Designing a minibinder for a yam SKP1-like protein

A protein surface that mixes nonpolar side chains with charged and polar ones poses a double problem. A binder must fit the nonpolar groups closely enough to displace water, without burying polar groups that have no partner. The target here, a SKP1-like protein from Dioscorea cayennensis subsp. rotundata, presented such a surface, built largely of helices. All structures and outcomes below were predicted by computation, and none was tested experimentally.

Target sequence: MASMDAPEEVKKKKKKKKKKVNLISSDGQRFEVDVDLAEQSPIISTAVQQHDGDDPPTISINVSSEILPKIIDYWETHAQEEPESVRKKNELWDAEFVKMDTPLLAPVIMAANYLEMTELVDITCQRVADLIKGKTIEEMHEILGIENNLTKEEEDELRQQIPWAFQDDVPDEEPNA

Starting binder: SEEVRELRERIVREYPEFEPFFERVEERLPEELAEQIIRLASRASERARGNLPRLHEAFGAIYFLFLR

The starting design, a helical protein of 68 residues, could not be placed on the target with confidence. Each variant was made from the best design so far, called the baseline, and compared with it. All mutations were in the binder; every residue numbered above 100 belongs to the target.

1. Arg39 to Lys, in helix 3, was computed to be unfavorable. The mutation kept the positive charge but gave up the guanidinium group. Neither design had a reliable binding pose, so no contact could explain the difference.

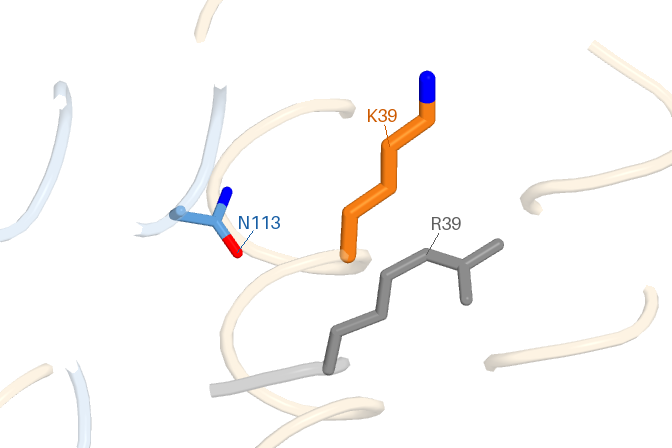
Arg39 to Lys near target Asn113, with the old side chain in gray, the new one in orange and the target in blue. The close-ups each come from a single predicted structure, whose polar contacts are dashed; the text goes by what most predictions agree on, which may be fewer bonds.

2. Gly60 to Ser with Phe64 to Lys, both in helix 4, was also computed to be unfavorable. The pair added a hydroxyl and replaced an aromatic ring with a charge, making the helix more polar. The pose remained uncertain.

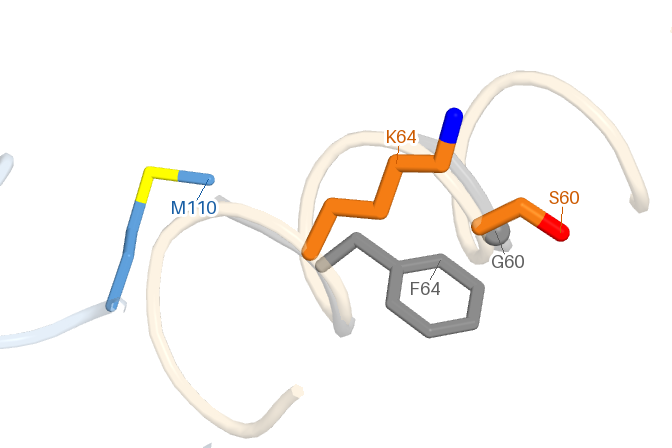
Gly60 to Ser and Phe64 to Lys with target Met110, the old binder superimposed on the new pose.

3. Glu57 to Ile in helix 4, together with Arg68 to Glu at the C-terminus, gave an unfavorable computed result. One charge was removed and another reversed, with no dependable interface against which to interpret either change.

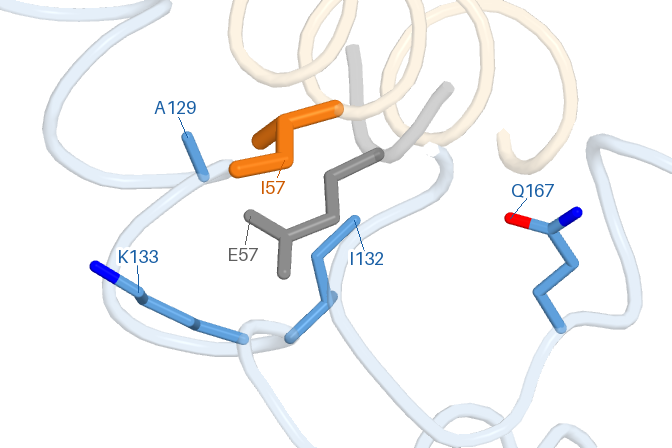
Glu57 to Ile with target Ala129, Ile132, Lys133 and Gln167.

4. Phe66 to Ala, near the end of helix 4, was computed to be unfavorable. Trimming the ring to a methyl group removed considerable nonpolar surface, and the binder still had no settled position.

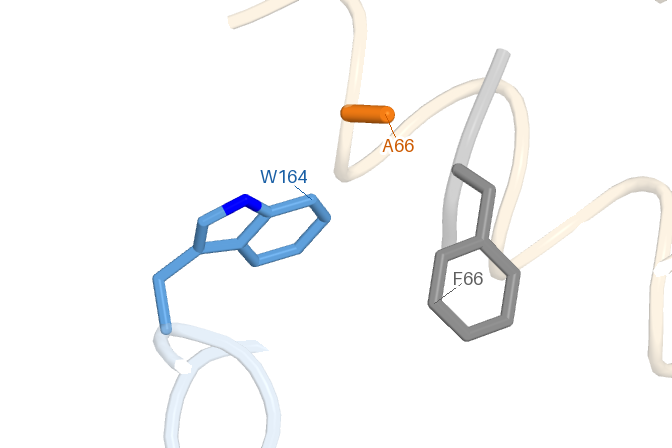
Phe66 to Ala with target Trp164, the old binder superimposed on the new pose.

5. For Pro20 to Ala in helix 2 and Tyr63 to Phe in helix 4, the computed effect was unfavorable. Alanine generally suits helices better than proline, and phenylalanine is less polar than tyrosine, but no reliable pose emerged. The starting design remained the baseline.

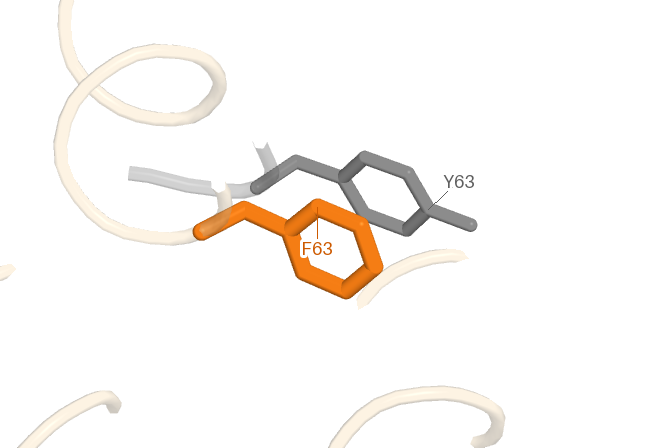
Tyr63 to Phe, the old binder superimposed on the new pose, with no target residue near enough to draw.

6. Phe18 to Tyr in helix 2, with Gly60 to Ala in helix 4, was computed to be strongly favorable. The binder now adopted a defined pose, with Tyr18 against the indole of target Trp164 and Ala60 against target Ala165. Alanine may have stiffened the helix while supplying a methyl group small enough for a close fit, and tyrosine kept an aromatic ring to meet the tryptophan. The two contributions could not be separated, and both mutations entered the baseline.

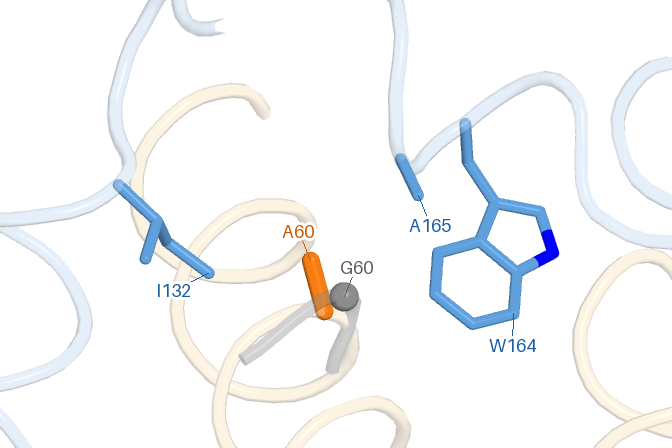
Gly60 to Ala with target Ile132, Trp164 and Ala165.

7. Arg43 to Leu, in helix 3, was computed to be strongly unfavorable. Arg43 had hydrogen-bonded to target Asn113 and lain against Val121. Leucine kept some nonpolar bulk but could not make that bond, a plausible reason why the pose became unreliable.

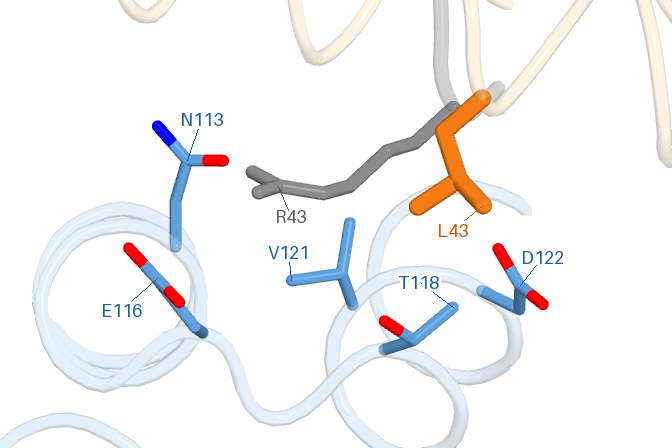
Arg43 to Leu, overlaid on the earlier pose, with target Asn113, Glu116, Thr118, Val121 and Asp122.

8. Arg43 to Asn, combined with Ala61 to Ile in helix 4, likewise had a strongly unfavorable computed outcome. The defined pose was lost. Asparagine can form hydrogen bonds but lacks the reach and charge of arginine. Ala61 had nestled against target Val128 and Ala129, where a branched side chain may not have fitted. Either change could have been responsible.

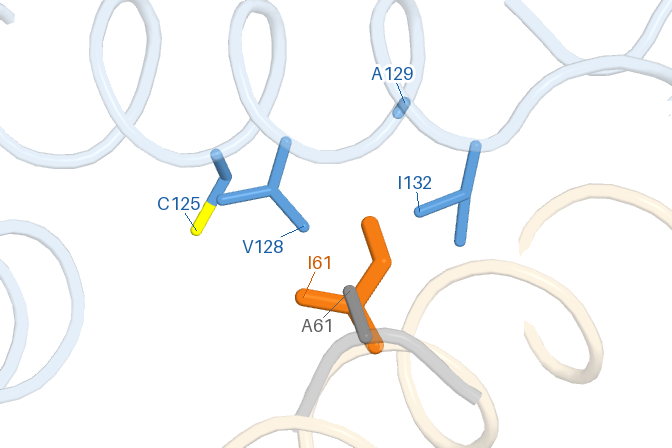
Ala61 to Ile with target Cys125, Val128, Ala129 and Ile132.

9. Arg54 to Tyr, early in helix 4, was computed to be strongly unfavorable. The arginine had hydrogen-bonded to target Gln126, whereas the variant could not be placed confidently. A rigid phenol was apparently a poor substitute for a flexible, positively charged donor near the target's acidic residues.

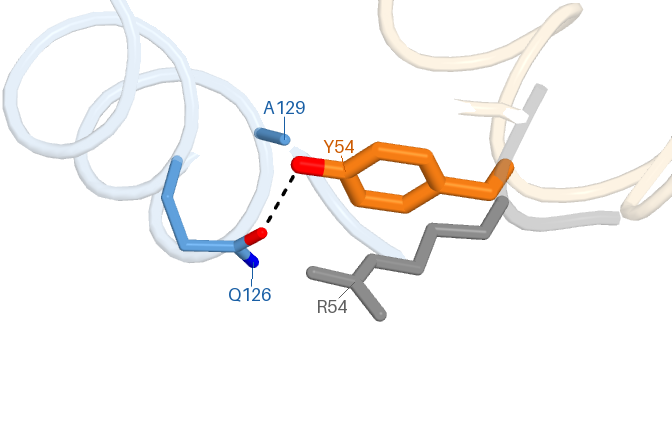
Arg54 to Tyr with target Gln126 and Ala129.

10. The computed effect of Phe59 to Leu, in helix 4, was strongly unfavorable. Phe59 had rested on target Trp164, and with leucine the pose became uncertain. Since both side chains are hydrophobic, the size or flat face of the ring probably mattered.

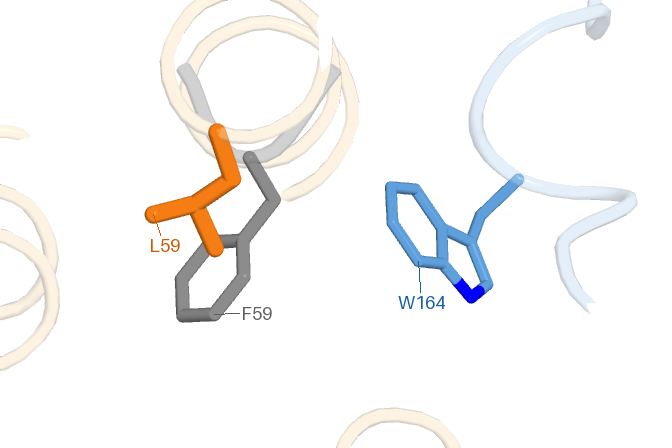
Phe59 to Leu, overlaid on the earlier pose, with target Trp164.

11. Phe59 to Met with Ala61 to Gln was computed to be strongly unfavorable as well. No dependable pose survived. Methionine removed the ring that had met target Trp164, while glutamine put a longer, polar side chain where a methyl group had touched Val128 and Ala129. Position 61 had again been enlarged alongside another mutation, so its own effect stayed unresolved.

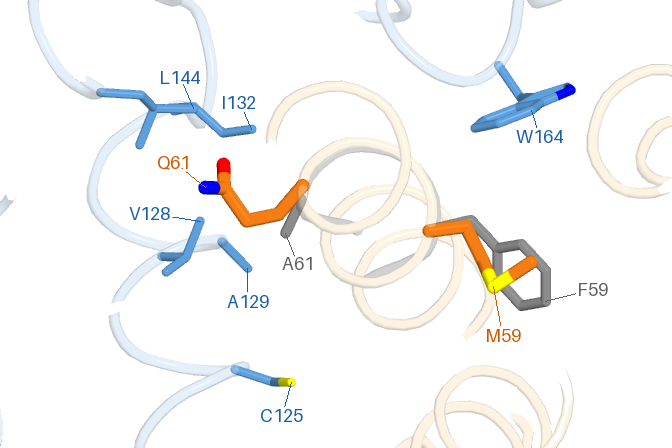
Phe59 to Met and Ala61 to Gln, overlaid on the earlier pose, with target residues including Val128, Ala129 and Trp164.

12. Phe59 to Asp with Phe66 to Ile gave a strongly unfavorable computed result. The two rings had covered separate target patches, Phe59 at Trp164 and Phe66 at Ala106, Ile109 and Met110. A carboxylate is costly to bury, and isoleucine offers less surface than phenylalanine; either might account for the loss of a defined pose.

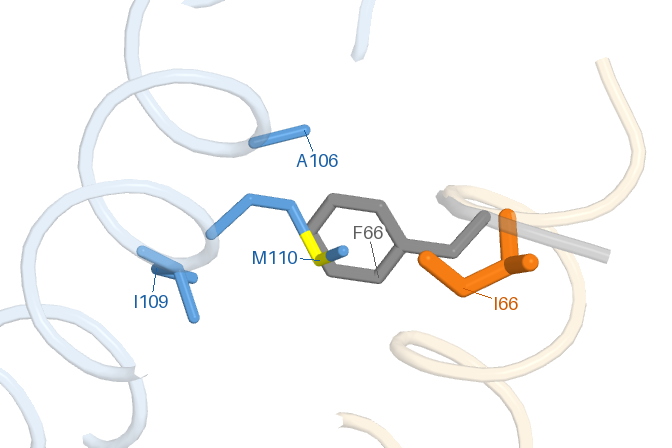
Phe66 to Ile with target Ala106, Ile109 and Met110.

13. Phe21 to Leu in helix 2, with Ile37 to Pro in helix 3, was computed to be strongly unfavorable. Phe21 had contacted target Trp164 and Ile37 had contacted Met110, but the variant had no trustworthy pose. Proline lacks a backbone NH and may have distorted the helix, so the loss of the ring could not be judged separately.

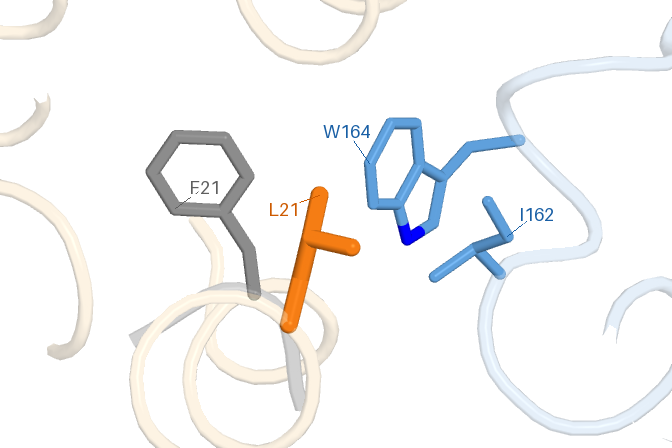
Phe21 to Leu, overlaid on the earlier pose, with target Ile162 and Trp164.

14. Ala58 to Leu, in helix 4, was computed to be favorable. The alanine had only grazed target Ala129, whereas leucine reached Cys125 and Gln126, probably filling space that the methyl group had left open. Binder Arg47 also gained a salt bridge to target Asp122, suggesting a small readjustment of the interface. This variant became the baseline.

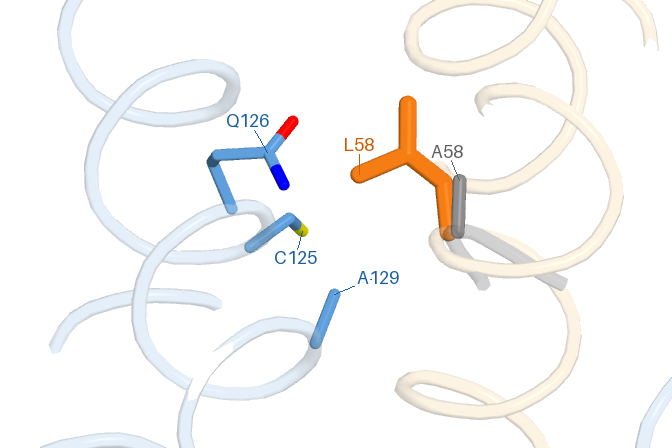
Ala58 to Leu with target Cys125, Gln126 and Ala129.

15. Phe66 to Leu was computed to be strongly unfavorable. The ring's contacts with target Ala106, Ile109 and Met110 gave way to an uncertain pose. This single mutation suggested that the patch needed the breadth of phenylalanine, consistent with the earlier alanine and isoleucine variants.

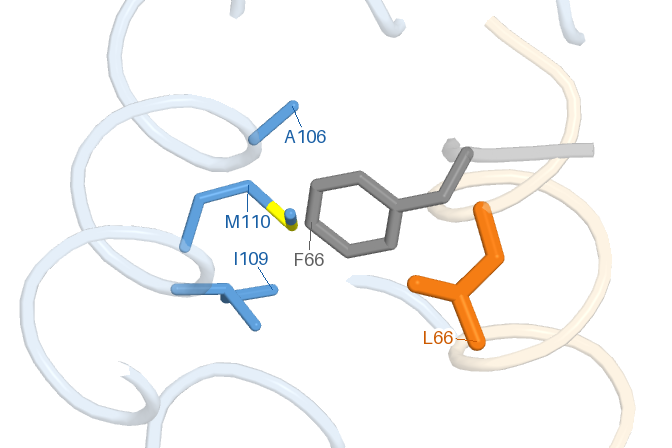
Phe66 to Leu with target Ala106, Ile109 and Met110.

16. Leu33 to Val with Arg39 to Thr, both in helix 3, was computed to be roughly neutral. Valine lost leucine's glancing contact with target Met110, and threonine, like arginine, only brushed Asn113. Binder Arg43 gained a hydrogen bond to the Asn113 backbone. Both mutated positions appeared peripheral, and neither change was kept.

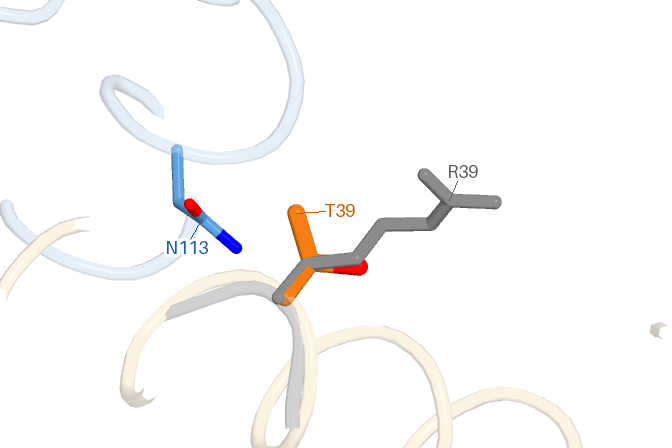
Arg39 to Thr with target Asn113.

17. Ile37 to Lys with Ala60 to Arg had a strongly unfavorable computed effect. Lys37 still lay against target Met110. Arg60 touched Ile132, Met140 and Ala165 and hydrogen-bonded to the backbones of Ile132 and Ala165. Binder Phe64 shifted from target Leu158 to Ile137 and Ala165, while binder Arg24 met Leu158. The added contacts did not explain the outcome; the cost may have come from placing charges among nonpolar residues or from displacing Phe64.

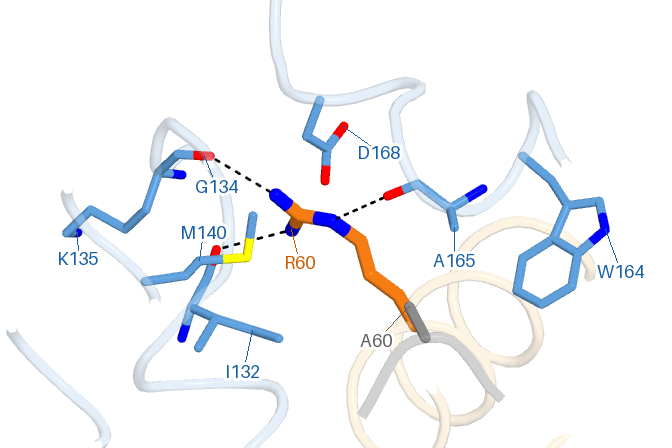
Ala60 to Arg with target residues including Ile132, Met140, Trp164 and Ala165.

The best design overall was variant 14, carrying Phe18 to Tyr, Ala58 to Leu and Gly60 to Ala. It was computed to be far more favorable than the start, and its interface was predicted with confidence.

Final binder: SEEVRELRERIVREYPEYEPFFERVEERLPEELAEQIIRLASRASERARGNLPRLHELFAAIYFLFLR

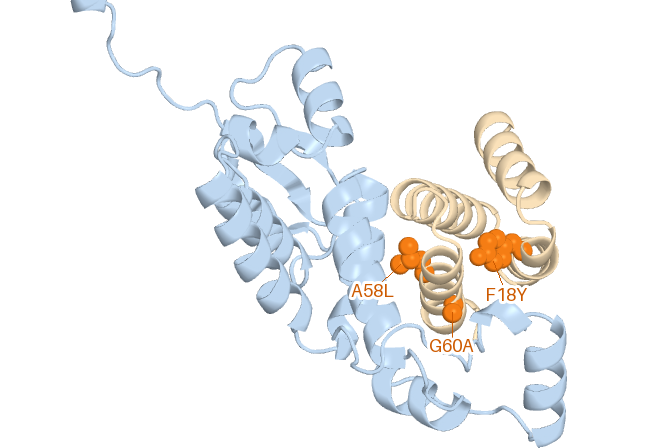
The final complex, with the target in pale blue, the binder in pale orange and the mutated side chains as orange spheres.

The predictions favored a nonpolar interface centered on helix 4, with aromatic residues at two target patches. Binder Tyr18, Phe21 and Phe59 gathered around target Trp164, while Phe66 covered Ala106, Ile109 and Met110, flanked by Ile37 and Leu40. Leucine could not replace the ring at either 59 or 66. Binder Tyr63, Phe64 and Leu65 extended the packing to target residues including Val128, Ile132, Met140, Leu144 and Leu158. Leucine was preferred to alanine at 58, whereas alanine appeared to suit 60 and 61, on the evidence of paired mutations only.

At the polar edge, the predictions favored long, positively charged donors: binder Arg43 for target Asn113, and Arg54 for Gln126 and Asp122. Binder Arg47 also paired with Asp122, and Glu57 with Lys133, although it lay near the like-charged Asp130. The changes to avoid were shrinking the rings at 59 and 66 or replacing the arginines at 43 and 54 and, less certainly, enlarging residue 61, putting proline in helix 3 or introducing charges into the nonpolar interface.